The target was a helix-turn-helix transcriptional regulator from Nocardia.

Target sequence: MDIMETSAADPGDNRDDDKDDAERRMDEAAHRLDLCLGEAIRILRVTRRWSQDELAARVRLSKKTIGRIEKGQTSMSTPQMFRIATALGVEVGDLVQRATDLQAEGFGG

Starting minibinder sequence: SKMIEEIEELIEAFEILLEFLPDDPGLVFVAIHLYKLLARAAETEEERRRALERLREYIEKARSFFRTGALAGLSPEQRASFLEEVDEAEEEL

Folding the sequences together gives this model.
Amino acid sequence: MDIMETSAADPGDNRDDDKDDAERRMDEAAHRLDLCLGEAIRILRVTRRWSQDELAARVRLSKKTIGRIEKGQTSMSTPQMFRIATALGVEVGDLVQRATDLQAEGFGG
Amino acid sequence: SKMIEEIEELIEAFEILLEFLPDDPGLVFVAIHLYKLLARAAETEEERRRALERLREYIEKARSFFRTGALAGLSPEQRASFLEEVDEAEEEL
Repeated sequence: MDIMETSAADPGDNRDDDKDDAERRMDEAAHRLDLCLGEAIRILRVTRRWSQDELAARVRLSKKTIGRIEKGQTSMSTPQMFRIATALGVEVGDLVQRATDLQAEGFGG
Repeated sequence: SKMIEEIEELIEAFEILLEFLPDDPGLVFVAIHLYKLLARAAETEEERRRALERLREYIEKARSFFRTGALAGLSPEQRASFLEEVDEAEEEL
């Protein structure tokens, strides 16, 4: 008689709060940052009257990826952050400053 | 003030991420800019001193990346921009 494991549909164990809390805190922190930086990028792009396609072409990403970045649905890599800042004619520090200004004004909330 | 509170909330988020990725160049780089902004927004000398102590610590970590190769994923131009922005932030100290 084989001892066979059940399918992967077994319910997860939701008692381990410390590990799940750390992952949730990390995810929430990443999302908050991504929201603020993404909004700063969107506003700078719109100010230049560029479409998402035009920004995407300049930084060698897809329009879908630019849209997700601007909505805070994905994180930029460090090289992407520099390429996007350069395409928008700003420094990375300027993106950070604009993100903090937007958050202080209530955007991204 | 509201500006200080918002900067501190972003710093808290970044420092959580840095617990998991303490040598990530992008996280360290953004932390430098956040502490620079906090120092500029500080309303007391004690607030400014604490922000500058943290800024100095992150600047030192960022400069170490040139020795450790942590910036290998950046182009030479991006590495130069990285250093330029770090040098500019150091002027706040």

All structures and changes in binding described here were predicted by computation, and none was measured.

Variant 1, E9D/H33K, was a far poorer predicted binder than its parent, the starting design. In the parent, binder Glu9 on helix 1 formed a salt bridge with target Arg32, and binder His33 on helix 2 lay against target Gly93 and Val96. The variant could not be placed reliably on the target. Aspartate may have been too short for the salt bridge, or lysine's charge may have been unwelcome beside a nonpolar surface, but the two effects could not be separated. Neither mutation was kept.

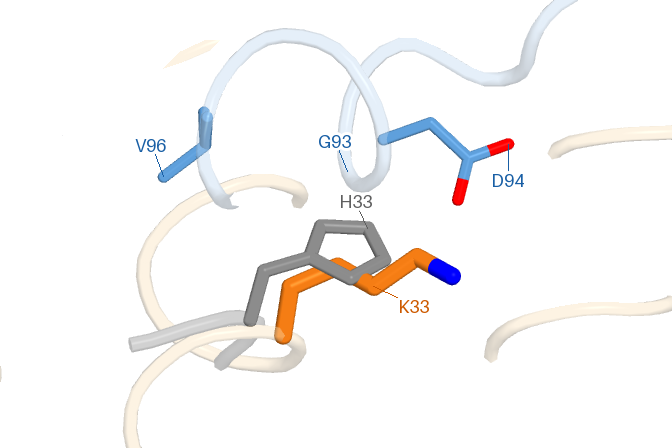
H33K with target Gly93, Asp94 and Val96, showing the old side chain in gray, the new one in orange and the target's residues in blue. Each close-up shows one of several predicted models, with close polar atoms joined by dashes; the text counts only contacts that most of the models share.

Variant 2, F29R, was predicted to weaken binding greatly. Binder Phe29, on helix 2, had rested against target Phe82 and Val92, and with arginine there the model gave no dependable complex. The likely cause was the exchange of an aromatic ring for a charged group that is costly to remove from water and that neither of those target side chains could compensate. Phe29 stayed.

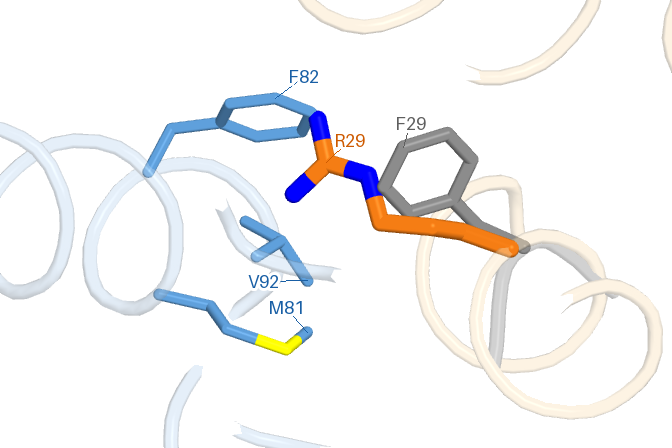
F29R, laid onto the parent's pose, with target Met81, Phe82 and Val92.

In variant 3, Q78E/E85F, predicted affinity decreased sharply. Both positions lay on binder helix 4. Gln78 had touched target Pro79 and Phe82 and hydrogen-bonded to the Pro79 backbone, while binder Glu85 had hydrogen-bonded to the backbone of target Val92 and Gly93. The variant's binding mode was uncertain. Glutamate lacks glutamine's hydrogen-bond donor and phenylalanine has no polar group, so either mutation could have removed an anchor. The pair was dropped.

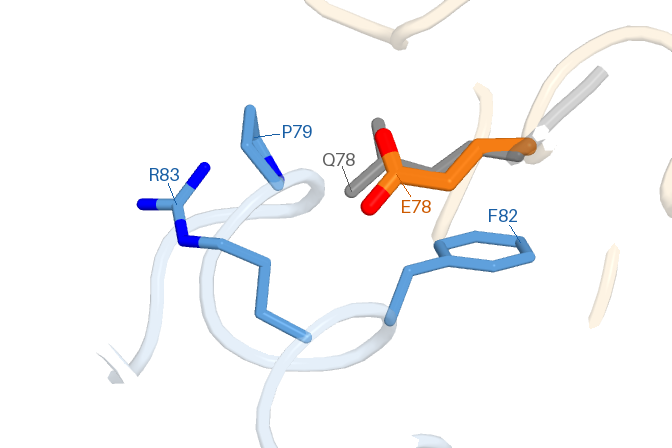
Q78E with target Pro79, Phe82 and Arg83.

Variant 4, F82W, gave a large predicted loss. On helix 4, the binder's Phe82 had contacted the target's own Phe82. Tryptophan preserved the aromatic character, yet no trustworthy placement emerged, suggesting that the larger ring system did not fit the available space. The parent was retained.

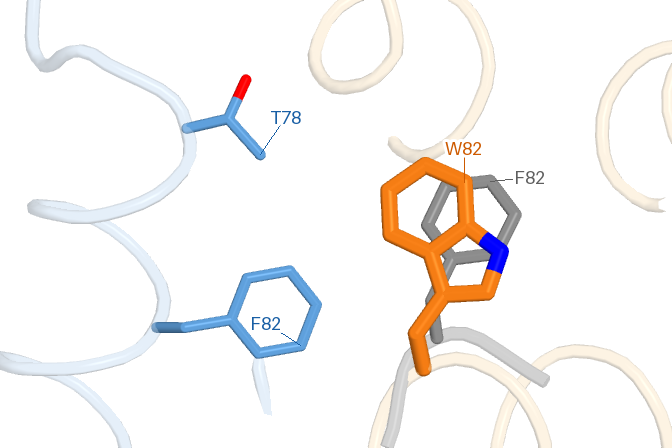
Binder mutation F82W with target Thr78 and Phe82.

For variant 5, E85R, predicted affinity was much lower. Binder Glu85 had sat close to the like charge of target Glu91, and arginine turned that pairing into a salt bridge. However, the hydrogen bonds to the backbone of target Val92 and Gly93 disappeared, as did helix 1 interactions with target Arg32, Asp101 and Gln103. A carboxylate can accept hydrogen bonds from backbone NH groups, whereas arginine's side chain is a donor. Those bonds were apparently worth more than the improved charge pairing, and Glu85 stayed.

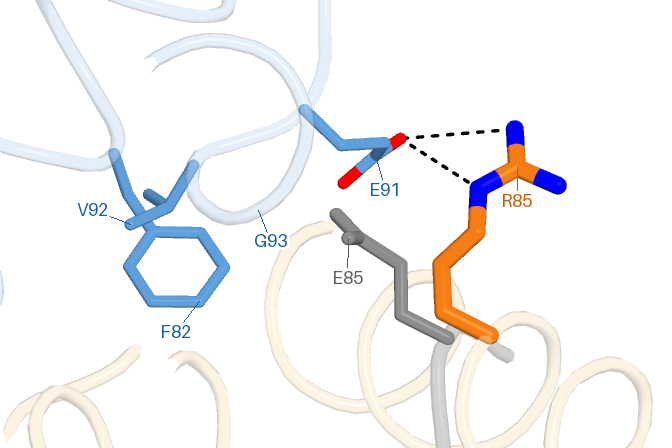
E85R with target Phe82, Glu91, Val92 and Gly93.

Variant 6, L34I/F82A, was a poorer predicted binder. Binder Ile34 on helix 2 still reached target Val96, and binder Ala82 still reached target Phe82. Elsewhere, binder Ile16 gained a contact with target Met26, but binder Met3 parted from target Asp101, binder Phe29 from target Val92, and binder Gln78 lost its hydrogen bond. Removing the ring may have loosened the surrounding packing, although isoleucine's different branching could also have contributed. Both mutations were set aside.

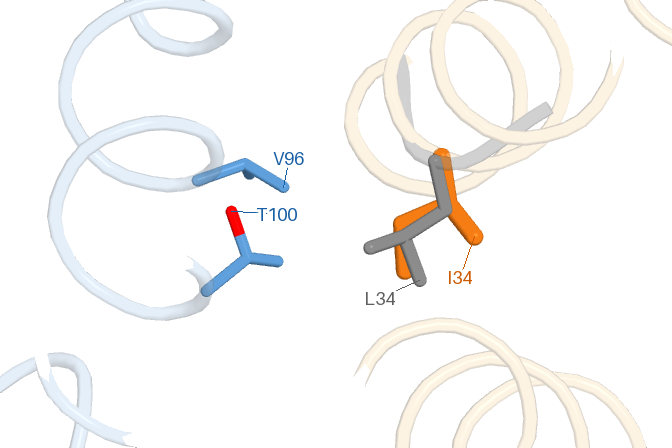
L34I with target Val96 and Thr100.

Variant 7, L34A/E85K, was predicted to weaken binding severely. No reliable complex was available to inspect. Alanine probably gave up much of binder Leu34's packing against target Val96, and lysine, like arginine, could not accept the backbone hydrogen bonds held by binder Glu85. Either might have accounted for the result, and the starting design remained the parent.

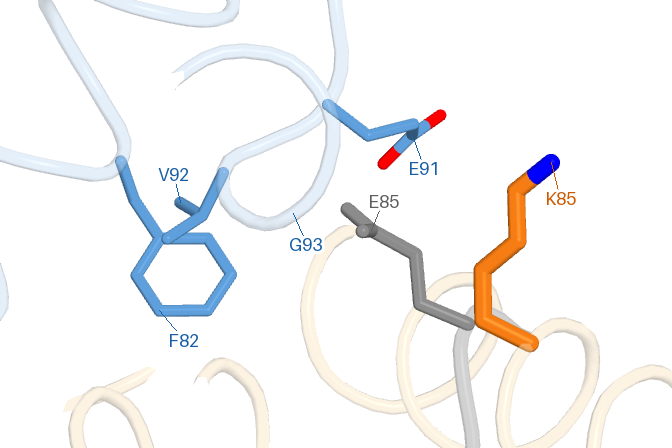
E85K with target Phe82, Glu91, Val92 and Gly93.

Variant 8, V30L, was a far better predicted binder. On binder helix 2, Val30 had contacted only target Met81, whereas leucine reached both Met81 and target Leu33. The longer side chain seemed to fill a hydrophobic space that valine had left partly empty. Helix 1 contacts shifted too: binder Met3 met target Thr100, binder Leu10 traded target Gln103 for Cys36, and binder Glu6 lost its hydrogen bond to Gln103. This variant became the parent.

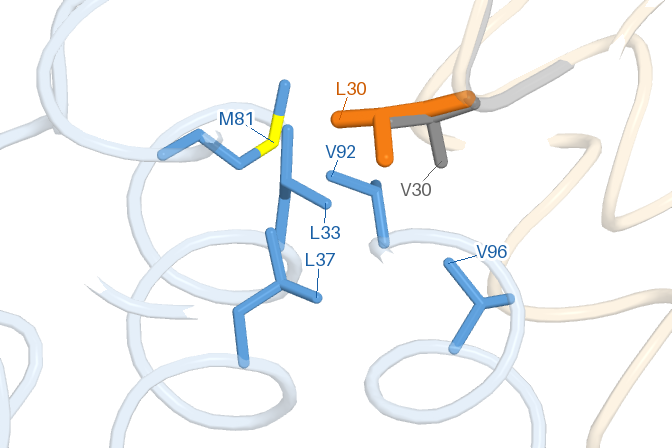
V30L with target Leu33, Leu37, Met81, Val92 and Val96.

With variant 9, E6A, predicted affinity increased. Binder Glu6 on helix 1 had been lying against target Gln103 and Ala104, by now without a hydrogen bond, and alanine kept both contacts. Binder Glu9 gained a hydrogen bond to target Gln103, and binder Leu10 left target Cys36 for Arg32 and Gln103. A methyl group plausibly covered this spot without the cost of holding an unpaired charge at the interface. E6A was carried forward with V30L.

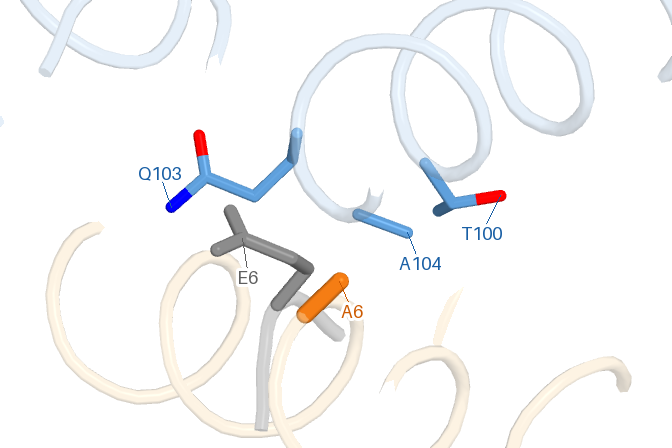
E6A with target Thr100, Gln103 and Ala104.

Variant 10, F14W/E84K, left predicted affinity about the same. Binder Trp14 on helix 1 contacted target Leu33, as phenylalanine had. On helix 4, binder Lys84 replaced a like-charge approach to target Glu91 with a salt bridge. That bridge may have been worth little, as is common when water competes for the charges, or the mutations may have offset each other. Neither was adopted.

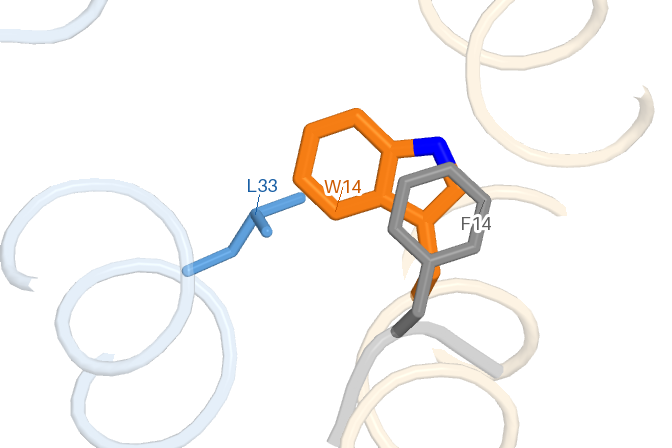
F14W with target Leu33.

Variant 11, L10N/F14V, was predicted to strengthen binding. On helix 1, binder Leu10 had leaned on target Arg32, Thr100 and Gln103; asparagine instead hydrogen-bonded to Thr100 and Gln103 and touched target Leu33. Binder Val14 kept the Leu33 contact with a much smaller side chain. Target Arg32 also gained a salt bridge with binder Glu12 and a backbone hydrogen bond with binder Glu9, while binder Met3 moved from target Thr100 to Ala104. The new polar contacts offered a possible explanation, but this variant alone could not show which mutation mattered. It became the parent.

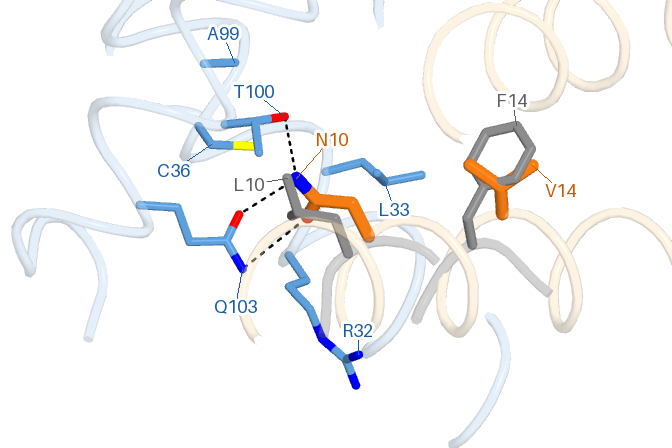
L10N/F14V with target Arg32, Leu33, Cys36, Ala99, Thr100 and Gln103.

Variant 12, the reversion N10L, was a comparable predicted binder. Leucine exchanged asparagine's hydrogen bonds for packing against target Arg32, Leu33, Ala99, Thr100 and Gln103, and the links from binder Glu9 and Glu12 to Arg32 were lost. Position 10 thus appeared to be served equally by hydrogen bonding or nonpolar packing. Because Val14 was still present, the result pointed to F14V as the main source of the preceding predicted gain, although the contacts did not explain valine's advantage. The parent kept Asn10.

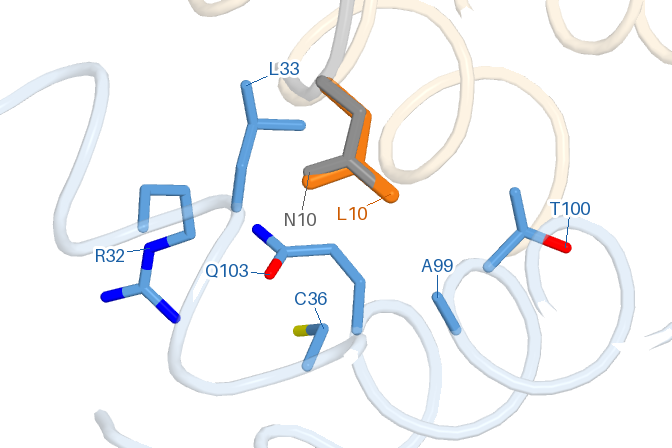
N10L with target Arg32, Leu33, Cys36, Ala99, Thr100 and Gln103.

In variant 13, A13P, predicted affinity was essentially unchanged. Binder Ala13 on helix 1 had contacted target Ala29 and Leu33, and proline contacted Ala29 and Arg32. Binder Asn10 lost its contact with target Leu33 and its hydrogen bond to target Gln103, while binder Leu30 regained Leu33, a contact absent in the parent. Proline usually strains a helix because it lacks a backbone NH, and the contacts did not reveal why it was tolerated here. Ala13 was retained.

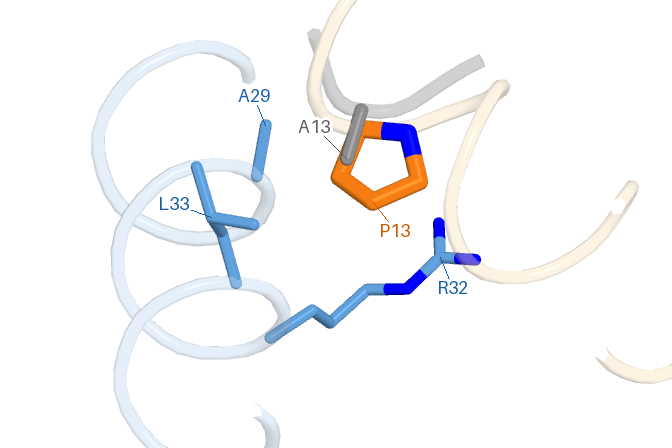
A13P with target Ala29, Arg32 and Leu33.

Variant 14, E9Y/L30I, brought neither a clear predicted gain nor a loss. Binder Tyr9 gave up glutamate's hydrogen bond to target Gln103, but lay against Gln103 and Arg32 and added a hydrogen bond to the latter. Binder Ile30 kept target Met81 and picked up target Val96, which binder Leu37 released. These looked like even trades, consistent with position 30 favoring an aliphatic side chain larger than valine, though isoleucine was not tested alone. The parent stood.

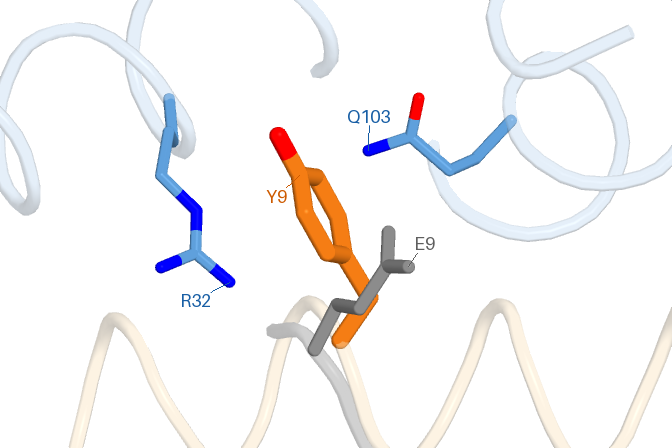
E9Y with target Arg32 and Gln103.

For variant 15, Q78E/E85L, predicted affinity was far lower. Binder Glu78 still touched target Phe82 but lost both the packing and the backbone hydrogen bond at target Pro79. Binder Leu85 only grazed target Phe82 and made no hydrogen bonds to target Val92 or Gly93. Binder Leu74 also came away from target Phe82, and binder Glu12 lost its salt bridge. Easing the repulsion near target Glu91 apparently could not make up for losing helix 4's polar anchors, though each mutation's share was unresolved. Both were discarded.

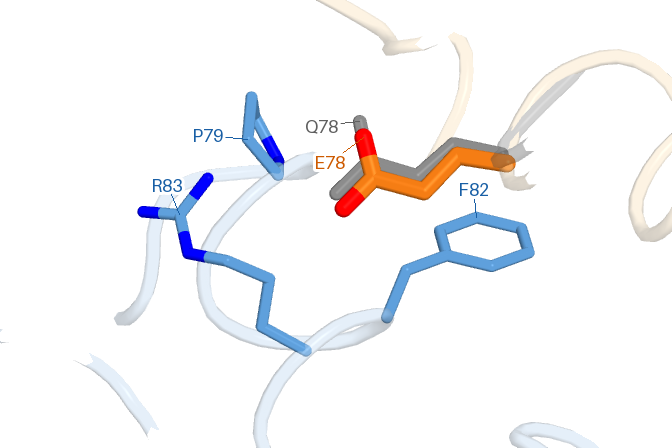
Q78E with target Pro79, Phe82 and Arg83.

Variant 16, H33Q, made no appreciable difference to predicted affinity. Binder Gln33 covered target Gly93 and Val96 as histidine had, suggesting that a neutral side chain of similar reach could replace the ring. Target Arg32 switched its salt bridge from binder Glu12 to Glu9, binder Asn10 lost its hydrogen bond to target Thr100, and binder Leu74 lost touch with target Phe82. His33 was kept.

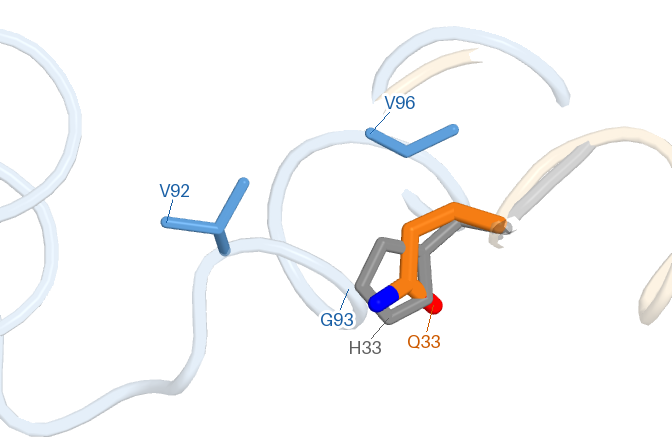
H33Q with target Val92, Gly93 and Val96.

The best design overall was variant 11, carrying E6A/L10N/F14V/V30L. It was a far better predicted binder than the starting design, and its interface was modelled with confidence.

Final sequence: SKMIEAIEENIEAVEILLEFLPDDPGLVFLAIHLYKLLARAAETEEERRRALERLREYIEKARSFFRTGALAGLSPEQRASFLEEVDEAEEEL

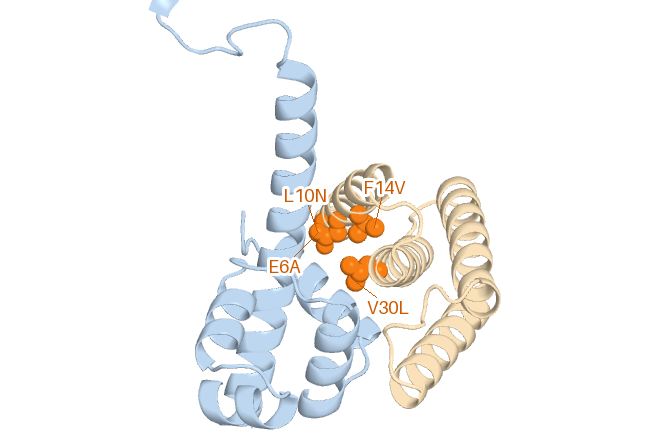
The final complex, with the target in pale blue, the binder in pale orange and the side chains of E6A/L10N/F14V/V30L as orange spheres.

Taken together, the predictions favored a hydrophobic interface secured by hydrogen bonds to the target's backbone. Leucine at binder position 30, against target Met81, gave the largest predicted gain, and isoleucine appeared acceptable. Phenylalanine was preferred at binder positions 29 and 82, around target Phe82, with binder Leu34 and a histidine or glutamine at position 33 covering target Val96. On helix 4, the models favored Glu85 bonded to the backbone of target Val92 and Gly93, despite the nearby target Glu91. Binder Gln78 appeared to play a similar part at target Pro79, although, like Leu34, it was never mutated alone.

Helix 1 was more forgiving: the predictions favored alanine at binder position 6 and valine at 14, and accepted asparagine or leucine at 10. They argued against arginine at position 29, against enlarging the ring at 82 and probably against removing it, and against giving up Glu85's backbone hydrogen bonds, even in exchange for a salt bridge.